User: Which surface of the DUF1905 domain-containing protein from the Parcubacteria group does this nanobody cover?

Target: MKVKNLSFKAKVWLWPGESASWHFTSVPKEESVKLREKYKGLHRGWNSIKVQAKVGKTVWETSIFFDSKSAQYMLPLKASVRKAEGIFHGDPIQVKLKIL

Starting binder: EVQLVESGGGLVQPGGSLTLSCAASGFAVSGNMMAWYRQAPGKKRELVAGIYTDGDTEYMDSVKGRFTISRDNAKNSVYLQMNSLRAEDTAVYYCAALDFGDIIRQYWGQGTLVTVSS

Predicted structure:
């Protein structure tokens, strides 16, 4: 059975640090390994998969990026989403992903 | 063999305009997160503007309405249009691309100096 939809709760992380930081959240490791195995041959950019993401009421299309150190896909949380949903560093958020 | 090469920096009077360019090789800008950072003497490097894979943009507060980040997928390039320049915009500007590998890192260009002085 193919996994095309994911739902998970995860914390918001900053990279590379306090100032001038991108915001991310990570797909849980178990789901990330399954996604990686299924989609490994579909390299788009730097180990990315296109997704439709939903947090709260906000839906957008983006990519998730694989980090080999953690073995997790990371979802960037762009400023427009963070403003619309009141998201800050350290917040737990509920994420739904549809693999495109 | 990722490379980012900035150009377009220079000396400009307050209120003037400059366009910075970043030519990328070794990856496609259209599929990645791209940004302009700047670093003034004695200060930490700061994110000026970012562009996401869907084309949405974000800006630091002090540059909103004055700076515009854009990309040209056919030329594999990213641009920063800087208008209404102020003395506090004086800095070395860096093009950056975010890489996910064994450790998360950003690739950096060499930087291009923008000096805003009367």
């Amino acid at each position: 059975m193919k996994v095309k939809n994911l739902s998970f709760k995860a914390k918001v992380w900053l990279w590379p640090g306090e100032s001038a930081s991108w915001h991310f959240t990570s797909v849980p490791k178990e789901e990330s390994v399954k996604l990686r195995e299924k989609y490994k041959g579909l390299h788009r950019g730097w180990n990315s998969i296109k997704v439709q993401a939903k947090v709260g009421k906000t839906v957008w299309e983006t990519s998730i990026f694989f980090d080999s150190k953690s073995a997790q896909y990371m979802l960037p949380l762009k400023a427009s989403v963070r403003k619309a949903e009141g998201i800050f560093h350290g917040d737990p958020i509920q994420v739904k992903l549809k693999i495109l | 063999e990722v490379q980012l090469v900035e150009s377009g920096g220079g000396l400009v009077q307050p209120g003037g305009s400059l366009t910075l360019s970043c030519a990328a090789s070794g990856f496609a800008v259209s599929g990645n997160m791209m940004a302009w950072y700047r670093q003034a003497p004695g200060k930490k490097r700061e994110l000026v503007a970012g562009i996401y894979t869907d084309g949405d943009t974000e800006y630091m507060d002090s540059v909103k309405g004055r700076f515009t980040i854009s990309r040209d997928n056919a030329k594999n390039s990213v641009y920063l249009q800087m208008n209404s320049l102020r003395a506090e915009d004086t800095a070395v500007y860096y093009c950056a691309a975010l890489d996910f590998g064994d450790i998360i890192r950003q690739y950096w260009g060499q930087g291009t100096l923008v000096t805003v002085s009367s």

Expert: It covers an aromatic patch formed by the target's loop residues Trp15 and Trp22 and strand residues Phe24 and Phe65. The binder's acidic CDR2 meets target Lys78 and Arg82, its CDR3 backbone bonds to target Ser68, and its CDR1 rests against target Trp46. The structures are computed rather than measured, as is every verdict on whether binding rises, falls or holds. Numbering is sequential along each chain, not an antibody scheme.

User: Call the best binder so far the template, with each variant made from it. What does p.Met34Leu do?

Expert: It is predicted to be neutral, so the template stays. Either side chain at this CDR1 position only grazes target Trp22. Elsewhere, the backbone pairing with target Ser68 shifts from binder Gly101 to Asp102.

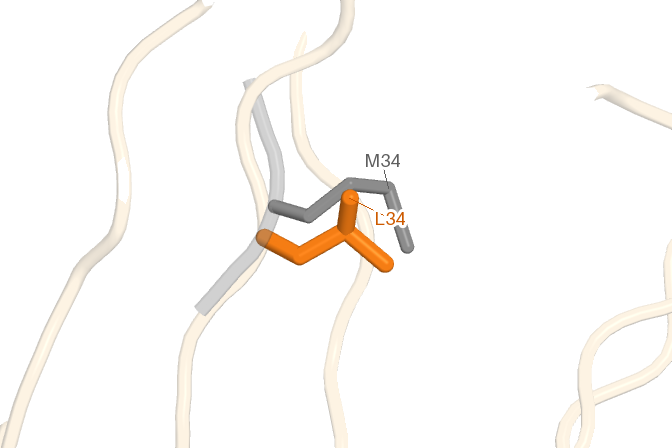
Close-up of p.Met34Leu, with the old side chain gray and the new orange; target residues, otherwise blue, are too distant to appear. Here and below, any dashes link polar atoms that lie close in one sampled model; the description keeps to bonds found in a majority of the models.

User: What about p.Glu58Tyr with p.Ile103Trp?

Expert: Predicted binding is essentially unchanged. In CDR2, tyrosine gives up glutamate's salt bridge to target Arg82 and most of its contact with Ala79. In CDR3, tryptophan only skims target Asp67 and Lys69. The salt bridge looks dispensable, unless the substitutions offset each other.

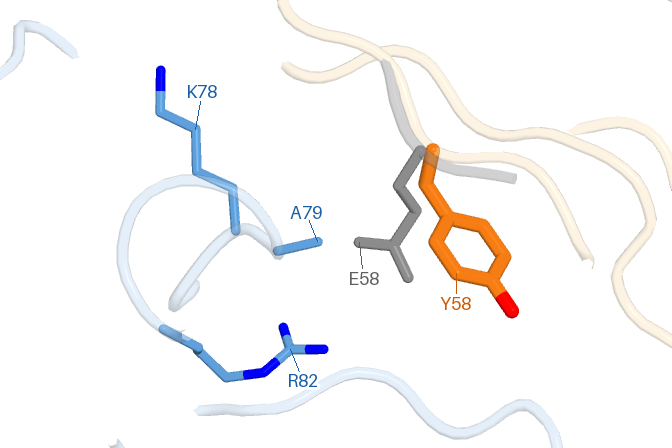
The p.Glu58Tyr substitution beside target Lys78, Ala79 and Arg82.

User: And p.Asp56Leu with p.Gly101Asn?

Expert: This variant greatly underperforms in silico, and has no reliable placement on the target. In the template, CDR2's Asp56 pairs with target Lys78 and hydrogen-bonds to Ser80, which a leucine side chain cannot do. Asparagine might also disturb the CDR3 backbone at target Ser68, so either could be responsible.

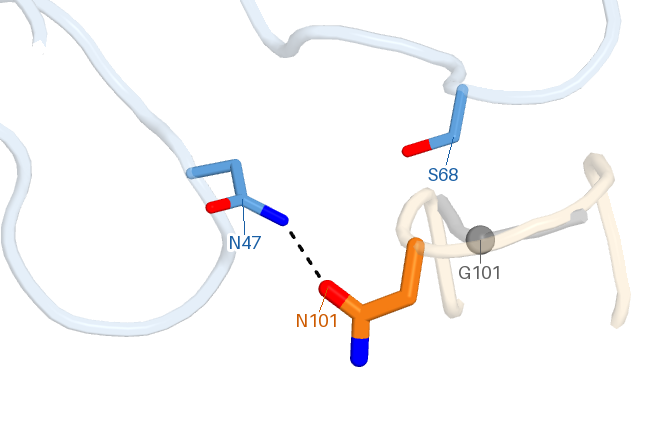
The p.Gly101Asn substitution with target Asn47 and Ser68.

User: How do p.Glu58Gly and p.Gly101Asp fare together?

Expert: They are computed to be strongly unfavorable. Binder Gly58 has no side chain to reach target Ala79 or Arg82. Binder Asp101 hydrogen-bonds to target Ser68 but lacks glycine's backbone pairing, and binder Leu98 leaves target Phe24. The two substitutions' effects cannot be separated.

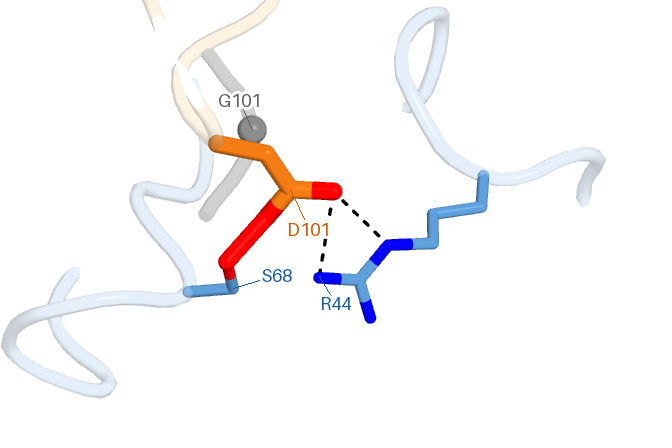
The p.Gly101Asp substitution with target Arg44 and Ser68.

User: What happens with p.Glu58Trp alone?

Expert: Predicted binding is sharply reduced, with no dependable pose to inspect. The tyrosine variant tolerates losing the bridge to target Arg82, so the larger indole may simply fit poorly beside the target's Ala79 helix.

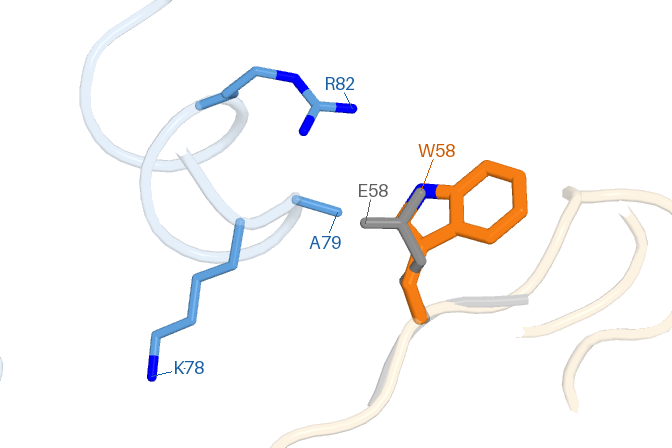
The p.Glu58Trp substitution near target Lys78, Ala79 and Arg82.

User: And p.Tyr52Phe?

Expert: It is predicted to be deleterious. This CDR2 ring still lies against target Trp22, Pro76 and Lys78, so the contacts do not explain the drop. The missing hydroxyl may suit this partly polar edge.

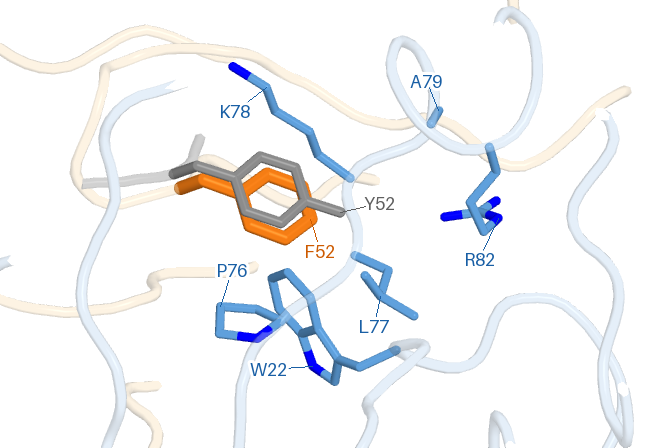
The p.Tyr52Phe substitution among target Trp22, Pro76, Lys78 and Ala79.

User: What comes of p.Phe27Tyr with p.Phe100Leu?

Expert: The pair is predicted to be neutral. CDR1's Tyr27 loses phenylalanine's contact with target Trp46, which binder Val2 and Asn32 also leave. CDR3's Leu100 keeps target Phe24 and Phe65 but no longer reaches Met74. This suggests that covering the phenylalanines matters more than holding that tryptophan.

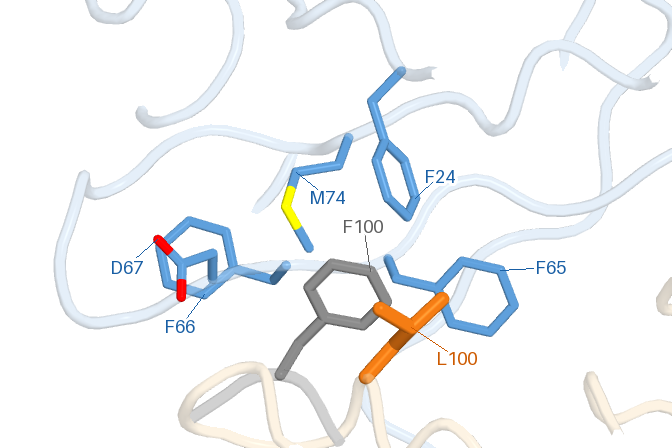
The p.Phe100Leu substitution facing target Phe24, Phe65 and Met74.

User: What about p.Gly101Leu?

Expert: Predicted binding is about the same. Binder Leu101 bonds through its backbone to target Asn47, while binder Asp102 takes over the pairing with target Ser68. CDR3 apparently can adjust without glycine here.

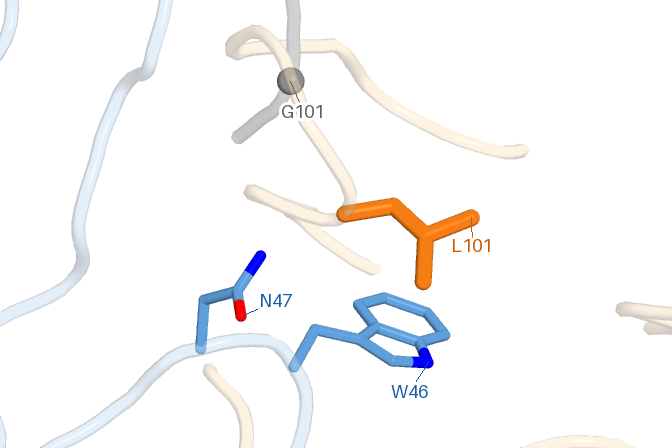
The p.Gly101Leu substitution near target Trp46 and Asn47, with the old binder overlaid on the new pose.

User: How does p.Met34Leu do alongside p.Leu98Val?

Expert: This variant outperforms the starting design in silico and becomes the template. CDR3's smaller Val98 keeps target Trp15 and Trp22 but loses Phe24. Binder Tyr52 gains a hydrogen bond to the backbone of target Ala79, and binder Thr53 meets target Phe65. Since p.Met34Leu alone is neutral, valine or the combination may let the binder settle differently.

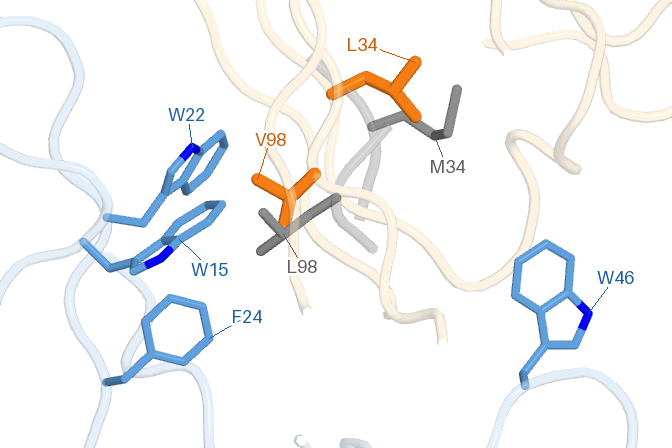
The p.Leu98Val and p.Met34Leu substitutions with target Trp15, Trp22, Phe24 and Trp46.

User: And p.Ala28Ser with p.Asp56Glu?

Expert: Together they are computed to be neutral, and neither is kept. CDR1 position 28 makes no lasting contact either way. Binder Glu56 preserves the salt bridge to target Lys78 and the hydrogen bond to Ser80, suggesting that either acid serves.

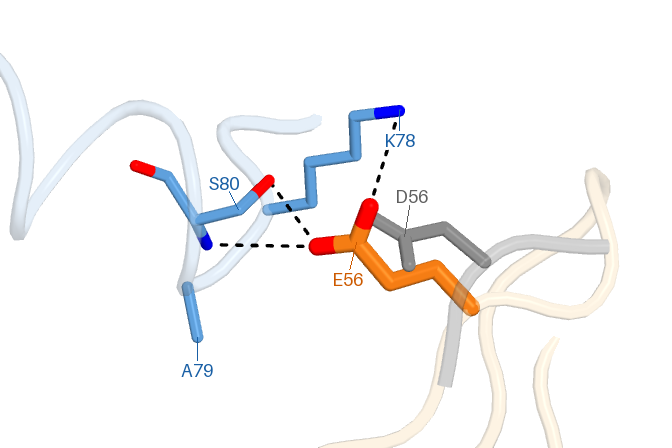
The p.Asp56Glu substitution beside target Lys78, Ala79 and Ser80.

User: What do p.Arg105Glu and p.Gln106Leu do?

Expert: They make the nanobody less likely to bind, by the model. In this template, CDR3's Gln106 touches target Trp15 and Pro16 and hydrogen-bonds to Trp22, whereas leucine retains only Trp15. Binder position 105 stays marginal, though its charge reversal could contribute.

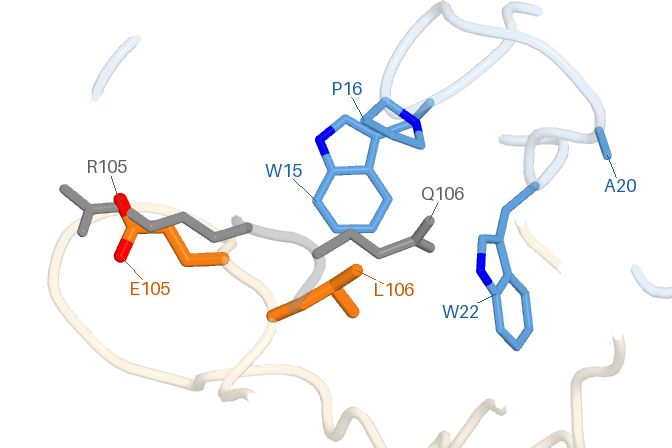
The p.Gln106Leu and p.Arg105Glu substitutions with target Trp15, Pro16 and Trp22.

User: What about p.Asp56Ile with p.Asp102Asn?

Expert: Predicted binding is greatly reduced, and no trustworthy pose emerges. Isoleucine removes the charge facing target Lys78. Binder Asp102 holds target Ser68 through backbone bonds that asparagine could in principle keep, so position 56 is the likelier cause, though it is not isolated.

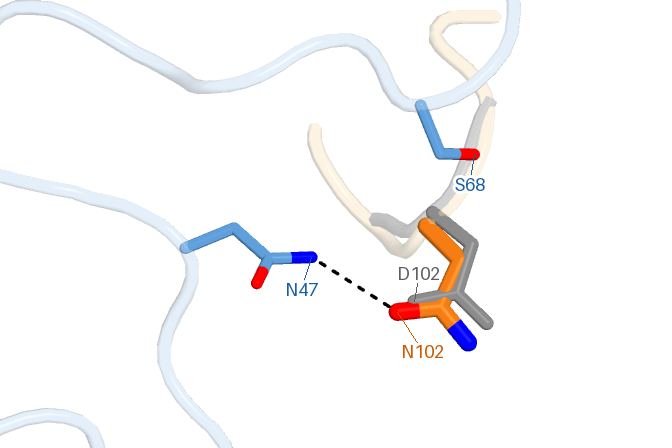
The p.Asp102Asn substitution near target Asn47 and Ser68.

User: And p.Gln106Ser by itself?

Expert: It underperforms in silico. Serine still touches target Trp15 but loses Pro16 and the hydrogen bond to Trp22. Taken with the leucine variant, this suggests the position needs both glutamine's reach and its polarity.

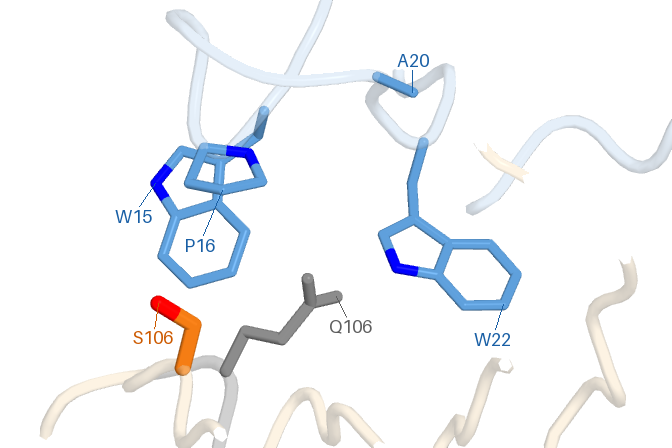
The p.Gln106Ser substitution beside target Trp15, Pro16 and Trp22.

User: What does p.Asp99Tyr do?

Expert: It is predicted to be beneficial and joins the template. Neither residue at this CDR3 position contacts the target consistently, so the effect is probably indirect. Binder Tyr37 and Asp102 gain hydrogen bonds to target Ala20 and Ser68, respectively, while binder Gln106 loses its bond to target Trp22. That exchange offers no clear explanation.

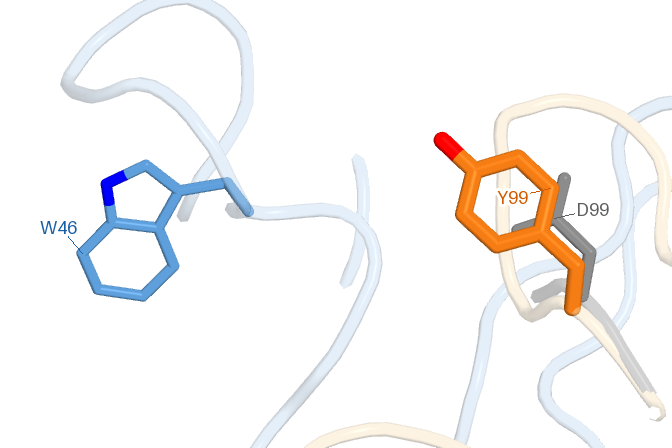
The p.Asp99Tyr substitution with target Trp46.

User: How about p.Leu34Gly with p.Tyr52Arg?

Expert: The pair is computed to be highly unfavorable, leaving the binder's placement uncertain. Arginine replaces a ring lying against target Trp22 and Lys78, and brings positive charge toward that lysine. Glycine may separately loosen the nanobody's core beneath CDR1.

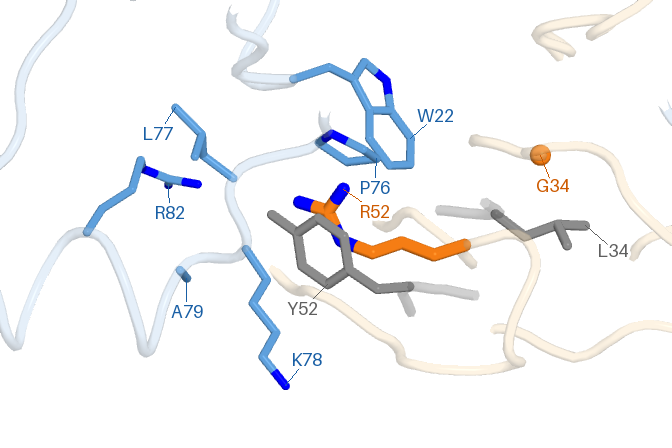
The p.Tyr52Arg and p.Leu34Gly substitutions with target Trp22, Lys78, Ala79 and Arg82.

User: And p.Gly50Tyr with p.Ile103Val?

Expert: This variant is far less likely to bind, by the model. CDR2's Tyr50 presses against target Trp22, which glycine only brushes, while binder Val103 stays peripheral. Binder Tyr37 loses target Ala20, and binder Asp102 loses its backbone pairing with target Ser68. The added ring may wedge the surfaces out of register, although its effect is not isolated.

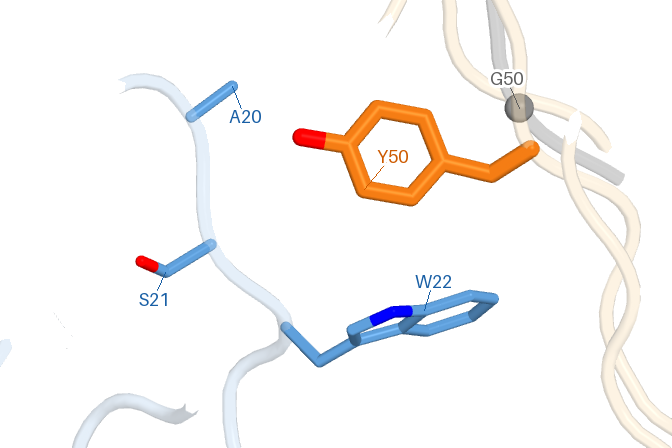
The p.Gly50Tyr substitution near target Ala20, Ser21 and Trp22.

User: What happens with p.Ala35Ile?

Expert: It is predicted to be strongly deleterious. Both side chains at this CDR1 position touch target Trp22, and the contacts alone explain little. A branched isoleucine plausibly crowds the space that alanine leaves for the indole.

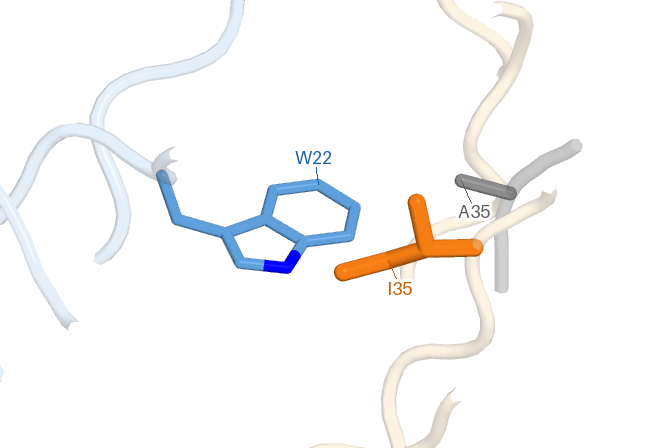
The p.Ala35Ile substitution against target Trp22.

User: What about p.Glu58Gln with p.Val98Leu?

Expert: Predicted binding is improved, and both enter the template. Binder Gln58 stays against target Ala79, and the glutamate it replaces has no salt bridge in the preceding template. Restored binder Leu98 regains target Phe24, while framework Tyr37 and Arg45 bond to target Ser21 and Ser19, respectively. Fuller packing may help, but the earlier valine variant also improves on its template, so context seems to matter and neither substitution earns sole credit.

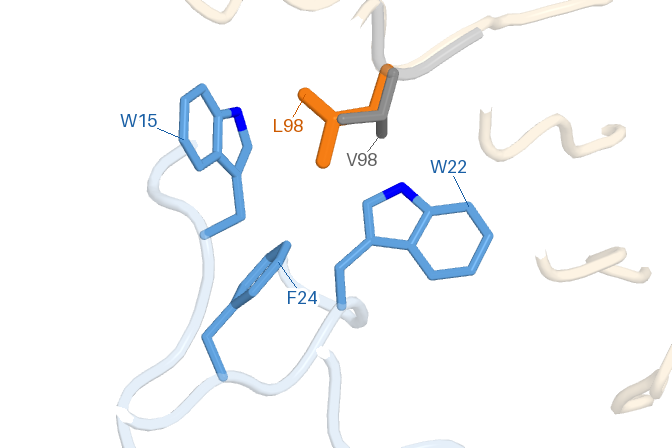
The p.Val98Leu substitution among target Trp15, Trp22 and Phe24.

User: And p.Met33Tyr?

Expert: It underperforms by a wide margin in silico. CDR1's methionine touches target Trp22, Phe24 and Pro76. Tyrosine loses the phenylalanine, and binder Arg45 loses its bond to target Ser19. A flexible chain probably follows this surface better than a rigid ring.

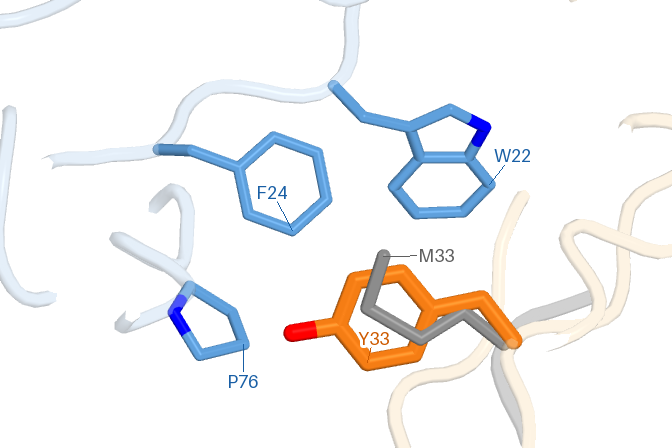
The p.Met33Tyr substitution with target Trp22, Phe24 and Pro76.

User: Which design comes out best overall?

Expert: The last template, carrying p.Met34Leu, p.Glu58Gln and p.Asp99Tyr, with position 98 back to leucine. Its predicted binding is greatly improved over the start, and its interface is modelled with confidence.

Final binder: EVQLVESGGGLVQPGGSLTLSCAASGFAVSGNMLAWYRQAPGKKRELVAGIYTDGDTQYMDSVKGRFTISRDNAKNSVYLQMNSLRAEDTAVYYCAALYFGDIIRQYWGQGTLVTVSS

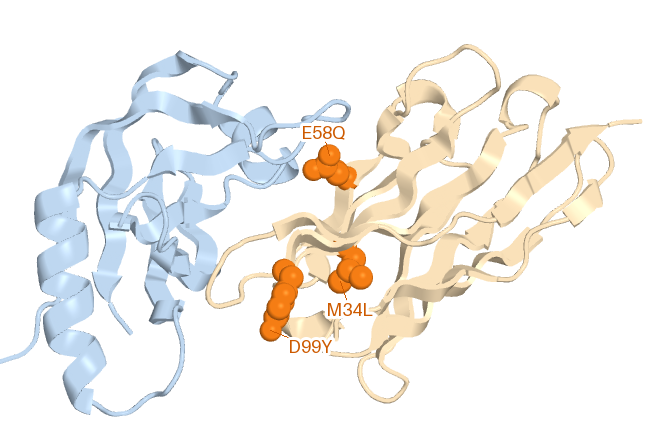
The final complex, with the target pale blue, the binder pale orange and side chains differing from the start as orange spheres.

User: What does this target want from a binder?

Expert: The predictions favor a close hydrophobic fit around target Trp15, Trp22, Phe24 and Phe65. On the binder, that means flexible Met33, small residues at 35 and probably 50, leucine or valine at 98 depending on context, and phenylalanine or leucine at 100.

Around that patch, they favor binder Tyr52 with its hydroxyl, an acid at 56 joining Asp54 opposite target Lys78, binder Gln106 beside the target's tryptophans, and a CDR3 backbone able to bond to target Ser68. Tyrosine is favored over aspartate at binder position 99, and position 58 need not be charged.

They disfavor extra bulk around target Trp22, tryptophan at binder position 58, and a shorter or nonpolar residue at 106. Hydrophobic residues at 56 and arginine at 52 also look worth avoiding, though that evidence comes from paired substitutions.